Scientist: The starting design is an antibody Fv against a TIGR02450 family Trp-rich protein from Gammaproteobacteria, possibly one domain of it.

Target: MNSINPKKLLHSKWTAVQPMDKQKHFEVTRVVFDSKGQIRECMITAAYSGATLLIDWRELQSQERWLQGWR

Starting design: VH: QVQLQQSGPRLVRPSQTLSLTCAISGDSVSNEFAEWSWIRQSPSRGLEWLGRTNVYGSGDDDYAVSVKSRITVNPDTSRNQFTLQLNSVTPEDTALYYCARGYGGEEEGLTPEDYWGQGTLVTVSS VL: QSALTQPASVSGSPGQSITISCTGTSSVKINDSFVSWYQQHPDKAPKVLLYEDSKRASGVSSRFSGSKSGNTASLTISGLQAEDQADYHCSSYFVGKGWVFGGGTKLTVL

Backbone model:
Amino acid sequence: MNSINPKKLLHSKWTAVQPMDKQKHFEVTRVVFDSKGQIRECMITAAYSGATLLIDWRELQSQERWLQGWR
Amino acid sequence: QVQLQQSGPRLVRPSQTLSLTCAISGDSVSNEFAEWSWIRQSPSRGLEWLGRTNVYGSGDDDYAVSVKSRITVNPDTSRNQFTLQLNSVTPEDTALYYCARGYGGEEEGLTPEDYWGQGTLVTVSS
Amino acid sequence: QSALTQPASVSGSPGQSITISCTGTSSVKINDSFVSWYQQHPDKAPKVLLYEDSKRASGVSSRFSGSKSGNTASLTISGLQAEDQADYHCSSYFVGKGWVFGGGTKLTVL
């Protein structure tokens, strides 16, 4: 599993193992924390198109779906 | 209440380094919910984002493409401030410079708001 | 020469509604990205009005509204007032480039 510090998630760069609509490079562009310090909302933005998607940030922990960095 | 106070020279010679400082009160430069940026404004180019400090260090895209080879934005946690250094300036760098706090991450229940410094008009000429 | 195109100026009379457009290019597309709008009075720093296309920032009047269709975002000001006379800027975040601002629109209230 990818090791993630939730407080360093913003602006982190990711590569989708299975490209989404032919886009594989993404950046986390929005993170919202709840009052307990846990992530409630996480958005990723495709580097090429600027398309923004809401995701569950824990999906990024899966090495089958995501690689850390733009690869 | 968050306030940003700018300081630095108003006249810089071509080829020199432009250095500006943004002092922060009412917040910490290490605030993990804030993004600290420099923006400049000129009649010919309008508002132009130059770059941000990121206490986590995220690489090449912390700076605008137009200036990334010449710019550094650094936090100073001991003085609770952040700085702009722009190397090798030319008259094209003449502008009104702002520092600003934005939010990249936020706590639920808070509405995003921005805070801007007062602006520093910097002239680059001989 | 901004990558986000705004009209240079617009005008309206008190009580009217006006709309300011912000259009991306082929390389700065805003179809699926968030747009912010800023108000700037003379000799003052910009102040955010709208974020995420249509959400109002803290303390912003409901007279300010935003929308986006395709590659064009719009700021609408209803019930125009004298204090609305200012410059208005759109912006969007582009991964790999950072924040990009529109060229700005001068609103005159006559």

With residues numbered sequentially along each chain, how does the antibody sit?

Colleague: The structures and binding effects here are all computed, not measured. Heavy-chain Glu32 and Tyr56 meet target Lys7 and Lys8 in a loop, while CDR-H3 pairs its backbone with the strand at target Phe33. Heavy-chain Glu35 and Arg52 join light-chain Tyr93 around target His11. Light-chain Val95 packs nearby, and light-chain Glu52 forms a salt bridge with target Arg30. This is our baseline until a design outranks it.

Scientist: Light-chain Tyr93, in CDR-L3, rests against target His11 and Glu27 and hydrogen-bonds to the glutamate. In which direction does Y93F push predicted binding?

Colleague: Downward, and no reliable pose emerges. Phenylalanine keeps the ring but lacks the hydroxyl, which suggests that the hydrogen bond to target Glu27 matters.

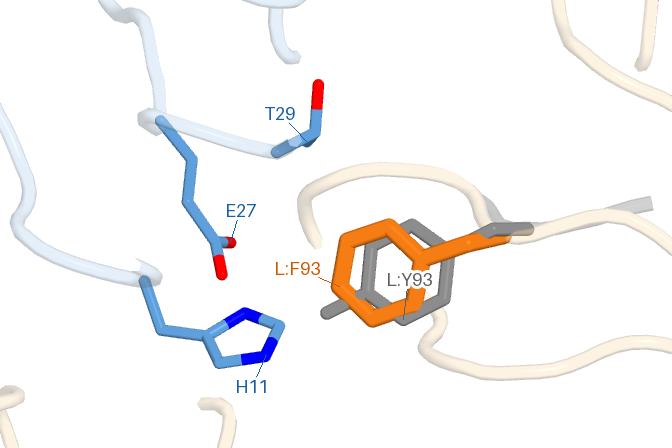
Light-chain Y93F, with the old side chain in gray, the new one in orange, and target His11, Glu27 and Thr29 in blue. Only one of the repeated predictions is pictured each time, with dashes for its possible hydrogen bonds; a bond that most other predictions lack is treated as absent in the text.

Scientist: Light-chain Y93N replaces that same ring against target His11 and Glu27 with a small amide. Give me a call: keep, cut, or indifferent?

Colleague: Cut; predicted binding worsens, and the placement is uncertain. Asparagine can donate a hydrogen bond but has much less reach. The position probably needs both tyrosine's ring and its polar tip.

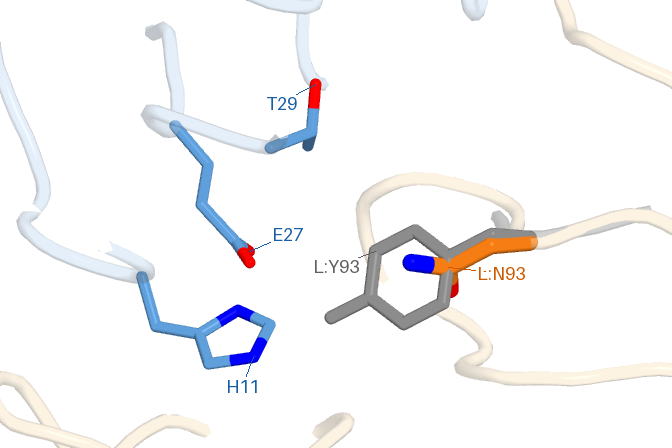
Light-chain Y93N, overlaid on the baseline pose, with target His11, Glu27 and Thr29.

Scientist: Heavy-chain Arg52, in CDR-H2, lies against target His11, and heavy-chain Glu106, in CDR-H3, bonds backbone to backbone with target Phe33. Is R52S with E106W an improvement over the baseline?

Colleague: No, it is a predicted step backward, without a dependable pose. Lost arginine packing or a bulky tryptophan could be responsible, but this design cannot separate them.

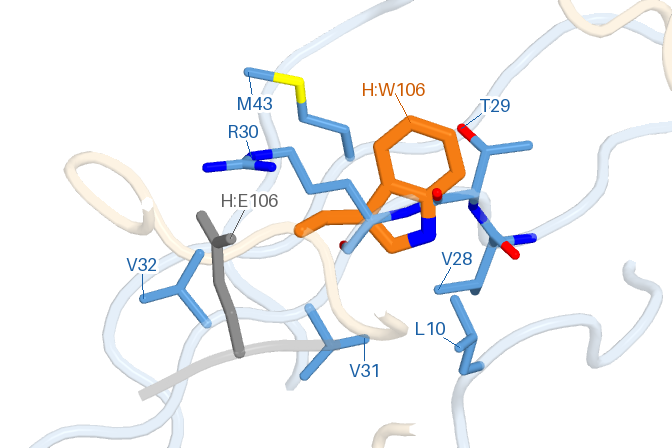
Heavy-chain E106W, overlaid on the baseline pose, with target Leu10, Val28 through Val32, and Met43.

Scientist: Light-chain Val95, in CDR-L3, nestles among target Glu27, Thr45, Ala47 and Trp70. Could you say whether V95F is a favourable change?

Colleague: It is predicted to be unfavourable, and the antibody has no clear position. Phenylalanine is still hydrophobic, but its ring may be too large for the space that valine fills.

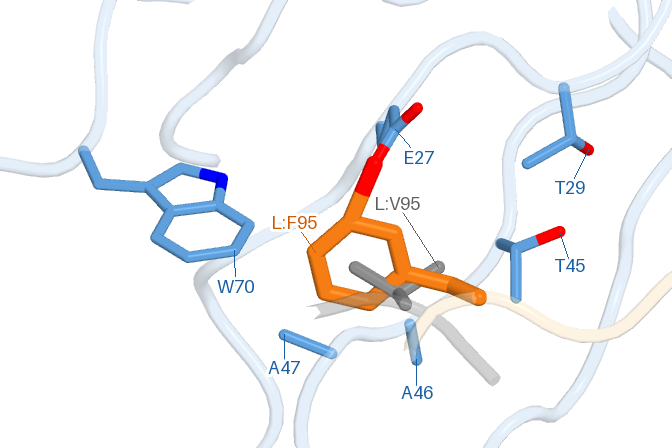
Light-chain V95F with target Glu27, Thr45, Ala47 and Trp70.

Scientist: Light-chain Asp32, in CDR-L1, only grazes target Gly50 and Thr52. Would D32E hurt the antibody's grip?

Colleague: No, predicted binding holds about steady. The longer glutamate rests on target Ala51, but the charge is unchanged and that contact seems to add little. The baseline keeps aspartate.

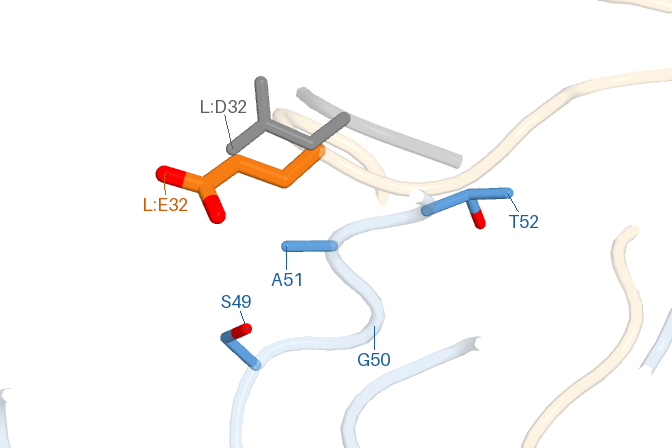
Light-chain D32E with target Ser49, Gly50, Ala51 and Thr52.

Scientist: With heavy-chain R52S alone, shortening the side chain that lies against target His11, would the antibody hold on more firmly?

Colleague: No, less firmly in the prediction, and the pose is unresolved. Serine probably cannot span the distance to the histidine. This edit is harmful without heavy-chain E106W, whose own effect remains unknown.

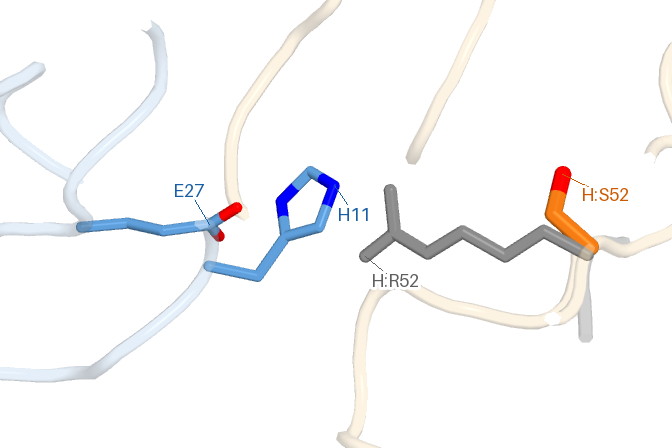
Heavy-chain R52S, overlaid on the baseline pose, with target His11 and Glu27.

Scientist: Back at light-chain Val95, among target Glu27, Thr45, Ala47 and Trp70, which way does V95L push binding?

Colleague: Downward, as modelled, with no trustworthy pose. Leucine adds just one carbon and branches farther from the backbone. Together with phenylalanine, it suggests that size and shape matter here beyond hydrophobicity.

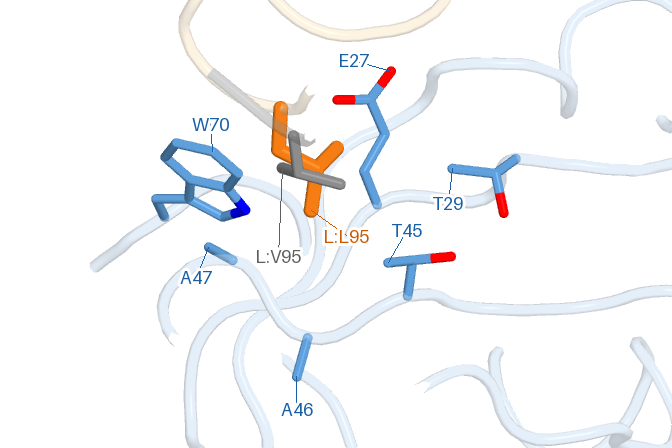
Light-chain V95L with target Glu27, Thr45, Ala47 and Trp70.

Scientist: Its neighbour, light-chain Gly96, makes no lasting target contact. What is your call on G96E: keep, cut, or indifferent?

Colleague: Cut; computed binding worsens. There is no reliable pose and no original contact to explain the loss. Glycine may allow a turn in CDR-L3, or leave room where a charged side chain fits poorly.

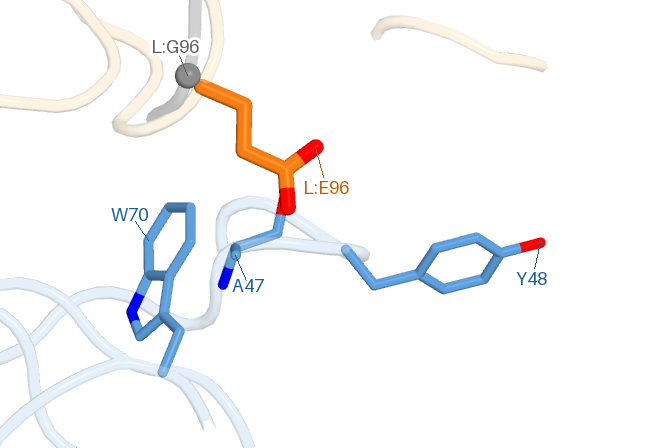
Light-chain G96E, overlaid on the baseline pose, with target Ala47, Tyr48 and Trp70.

Scientist: In CDR-H3, heavy-chain Glu108 pairs its backbone with target Phe33 and forms a salt bridge with target Arg40, while heavy-chain Glu113 has no stable contact. Does E108T with E113F improve on the baseline?

Colleague: Yes, it is a large predicted improvement, and both edits enter the baseline. Heavy-chain Thr108 just brushes target Val31 and Val32, and heavy-chain Phe113 makes no lasting contact. Heavy-chain Glu107 now supplies the backbone bond to target Phe33 and the salt bridge to target Arg40. Removing negative charges may let this acidic loop settle more comfortably, though neither edit can be credited alone.

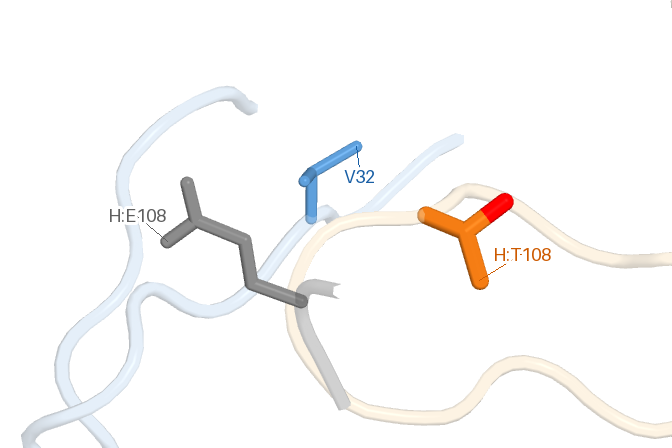
Heavy-chain E108T near target Val32, with the previous binder overlaid on the new pose.

Scientist: Heavy-chain Gly57, in CDR-H2, has no regular contact with the target. Is G57W a favourable change?

Colleague: No, the prediction is unfavourable. Tryptophan reaches target Ser12, Lys13, Gln68 and Gly69, but the pose moves and heavy-chain Glu107 loses its salt bridge to target Arg40. The added packing apparently does not repay the disturbance.

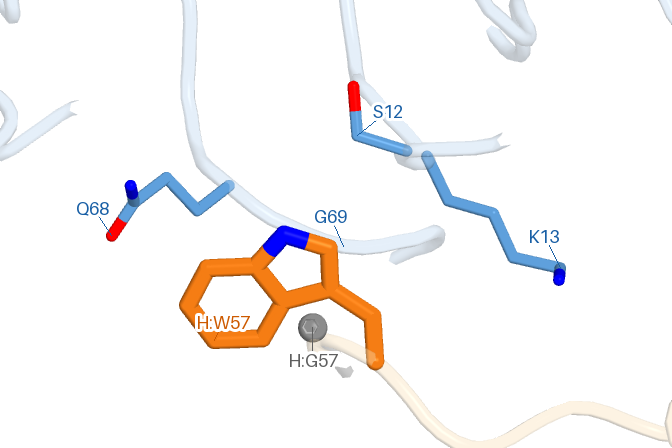
Heavy-chain G57W with target Ser12, Lys13, Gln68 and Gly69, the previous binder overlaid on the new pose.

Scientist: Light-chain Lys55, in CDR-L2, sits close to the similarly charged target Arg30. Would K55Y weaken the grip?

Colleague: No, it is expected to improve it, and the edit joins the baseline. Tyrosine makes no persistent contact, so relief of charge repulsion is the likely reason. Elsewhere, heavy-chain Glu107 gains packing against target Ser35 and trades its salt bridge with target Arg40 for a backbone hydrogen bond.

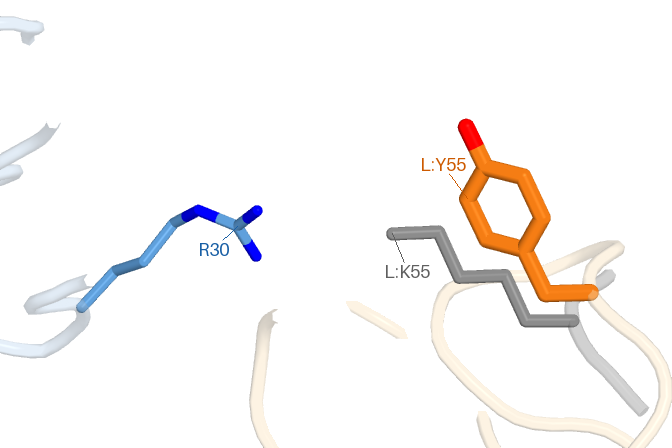
Light-chain K55Y with target Arg30.

Scientist: Heavy-chain Thr111, in CDR-H3, has no sustained target contact. With T111N, would the antibody hold on more firmly?

Colleague: Yes, more firmly by prediction, so this edit is carried forward. Asparagine does not engage the target either, so the contacts do not explain the gain. An effect on loop shape is possible.

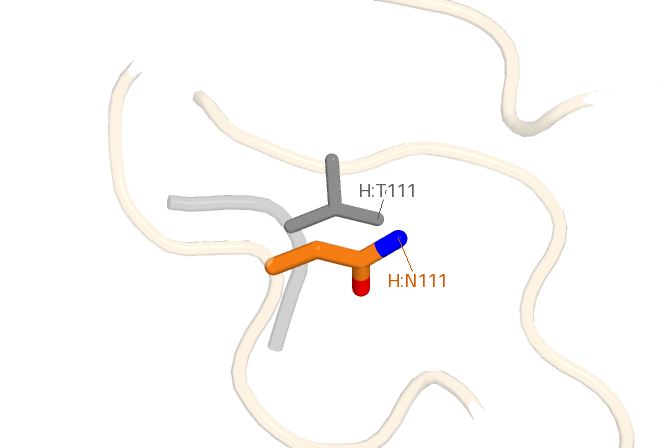
Heavy-chain T111N, with no target residue near enough to be drawn.

Scientist: In the same loop, heavy-chain Gly105 now shares a backbone hydrogen bond with target Phe33, and heavy-chain Gly109 skims target Arg30 and Val32. In which direction do G105R and G109T together push binding?

Colleague: Sharply downward, as computed. The arginine leans on target Phe33 without the backbone bond, and the threonine has no stable contact. Heavy-chain Glu107 also loses its packing against target Asp34 and Ser35 and its bond to target Arg40. One or both glycines may permit the shape this loop needs.

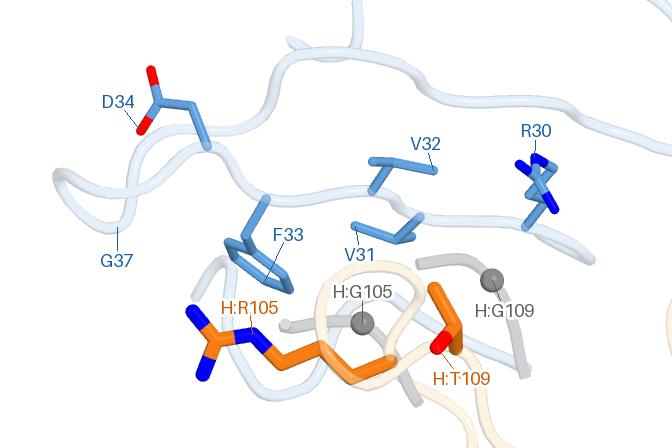
Heavy-chain G105R and G109T with target Arg30 through Asp34, and Gly37.

Scientist: Heavy-chain Arg52 now hydrogen-bonds to target His11 as well as packing against it, and light-chain Val95 still meets target Glu27, Thr45, Ala47 and Trp70. For R52N with V95M: keep, cut, or indifferent?

Colleague: Cut; predicted binding is far worse, with no credible pose. Asparagine may be too short and methionine too long. That fits the earlier edits at both positions, although the blame cannot be divided.

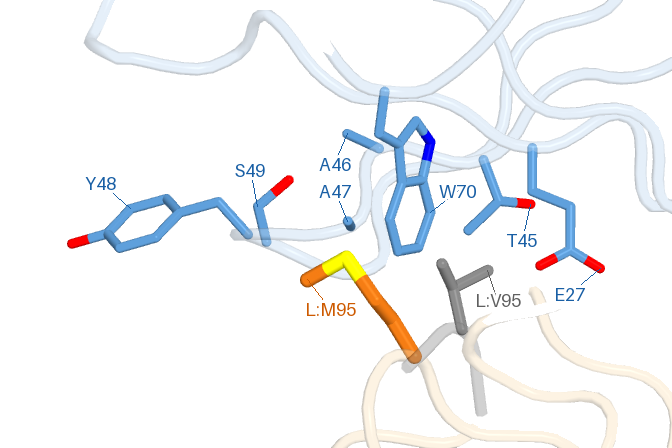
Light-chain V95M, overlaid on the baseline pose, with target Glu27, Thr45, Ala47 and Trp70.

Scientist: Heavy-chain Tyr56, in CDR-H2, lies along target Lys8. Is Y56K an improvement over the baseline?

Colleague: No, it is predicted to be on par. The new lysine keeps that packing and adds a backbone hydrogen bond with target Lys8. Placing a positive charge near target lysines may offset the bond. Tyrosine stays.

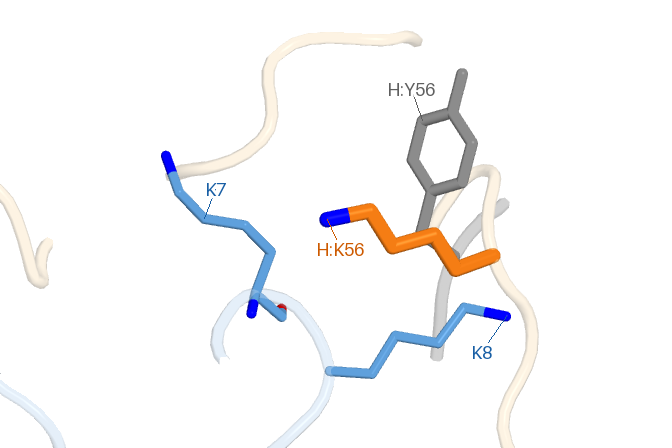
Heavy-chain Y56K with target Lys7 and Lys8.

Scientist: Heavy-chain Glu32, in CDR-H1, packs against target Lys7 and forms a salt bridge with it, while heavy-chain Gly105 pairs with the backbone of target Phe33. Could you say whether E32D with G105N is favourable?

Colleague: It is strongly unfavourable in the prediction, and the pose is uncertain. Aspartate may fall short of the lysine, or asparagine may distort CDR-H3. Neither edit is isolated here.

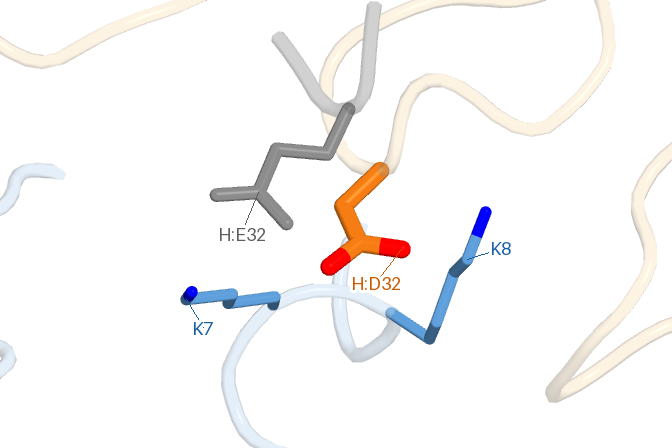
Heavy-chain E32D with target Lys7 and Lys8.

Scientist: In the current baseline, heavy-chain Glu106 only brushes target Phe33. Would E106V hurt the grip?

Colleague: No, binding is expected to hold steady. Valine touches the same residue just as lightly, suggesting that this side chain contributes little. Heavy-chain Arg52 loses its hydrogen bond to target His11, and heavy-chain Glu107 its packing against target Ser35, without an evident net cost. The baseline is unchanged.

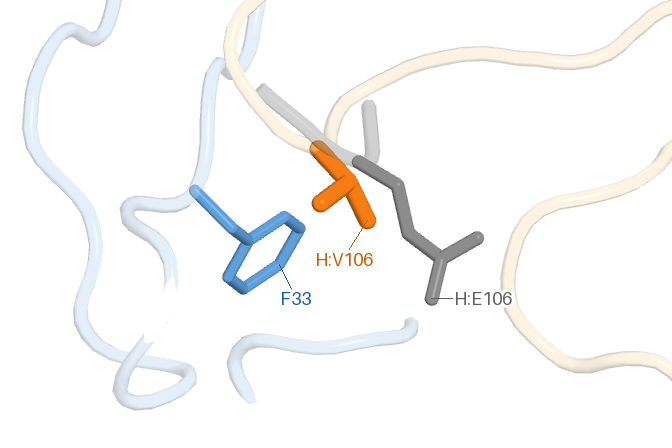
Heavy-chain E106V with target Phe33.

Scientist: Heavy-chain Gly105 bonds to the backbone of target Phe33, while light-chain Gly96 has no lasting contact. With G105N and G96V together, would the antibody hold on more firmly?

Colleague: No, far less firmly as modelled, and it finds no convincing placement. Each edit removes a glycine from a binding loop, so backbone strain or crowding is plausible at either site.

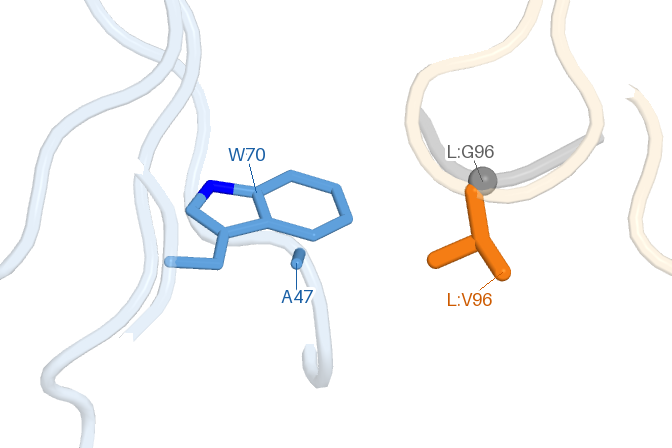
Light-chain G96V with target Ala47 and Trp70.

Scientist: Which design ranks best overall?

Colleague: The one carrying heavy-chain E108T, T111N and E113F with light-chain K55Y. Its predicted binding is far better than the start's, and its interface is modelled with confidence.

Final design: VH: QVQLQQSGPRLVRPSQTLSLTCAISGDSVSNEFAEWSWIRQSPSRGLEWLGRTNVYGSGDDDYAVSVKSRITVNPDTSRNQFTLQLNSVTPEDTALYYCARGYGGEETGLNPFDYWGQGTLVTVSS VL: QSALTQPASVSGSPGQSITISCTGTSSVKINDSFVSWYQQHPDKAPKVLLYEDSYRASGVSSRFSGSKSGNTASLTISGLQAEDQADYHCSSYFVGKGWVFGGGTKLTVL

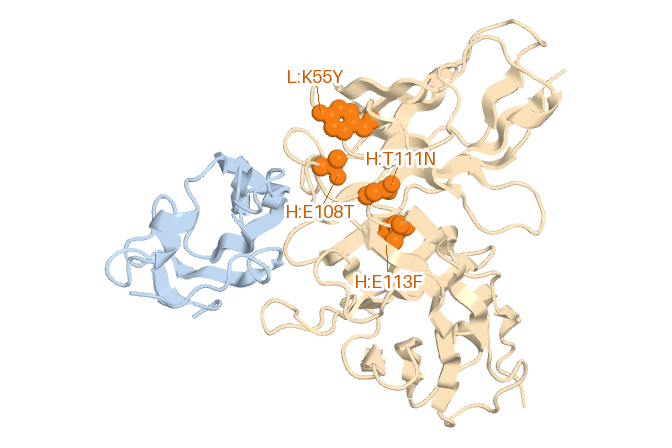
The whole final complex, with the target pale blue, the binder pale orange, and side chains that differ from the start as orange spheres.

Scientist: What does this target want from a binder?

Colleague: Around target His11 and Glu27, the predictions favour a ring with a hydroxyl at light-chain Tyr93 and the long side chain of heavy-chain Arg52. Beside target Ala47 and Trp70, they favour compact light-chain Val95 over larger hydrophobic residues.

At target Phe33, the favoured design pairs backbones through heavy-chain Gly105 and Glu107, in a less acidic CDR-H3 carrying Thr108, Asn111 and Phe113. It also matches heavy-chain Glu32 to target Lys7 and light-chain Glu52 to target Arg30, though no single edit tests those salt bridges. Light-chain position 32 and heavy-chain positions 56 and 106 tolerate the alternatives tried.

The predictions argue against a positive charge at light-chain position 55 near target Arg30, and against bulk at heavy-chain position 57. They also favour leaving the loop glycines in place, since every design that replaces one ranks lower, even where that glycine has no steady hold on the target.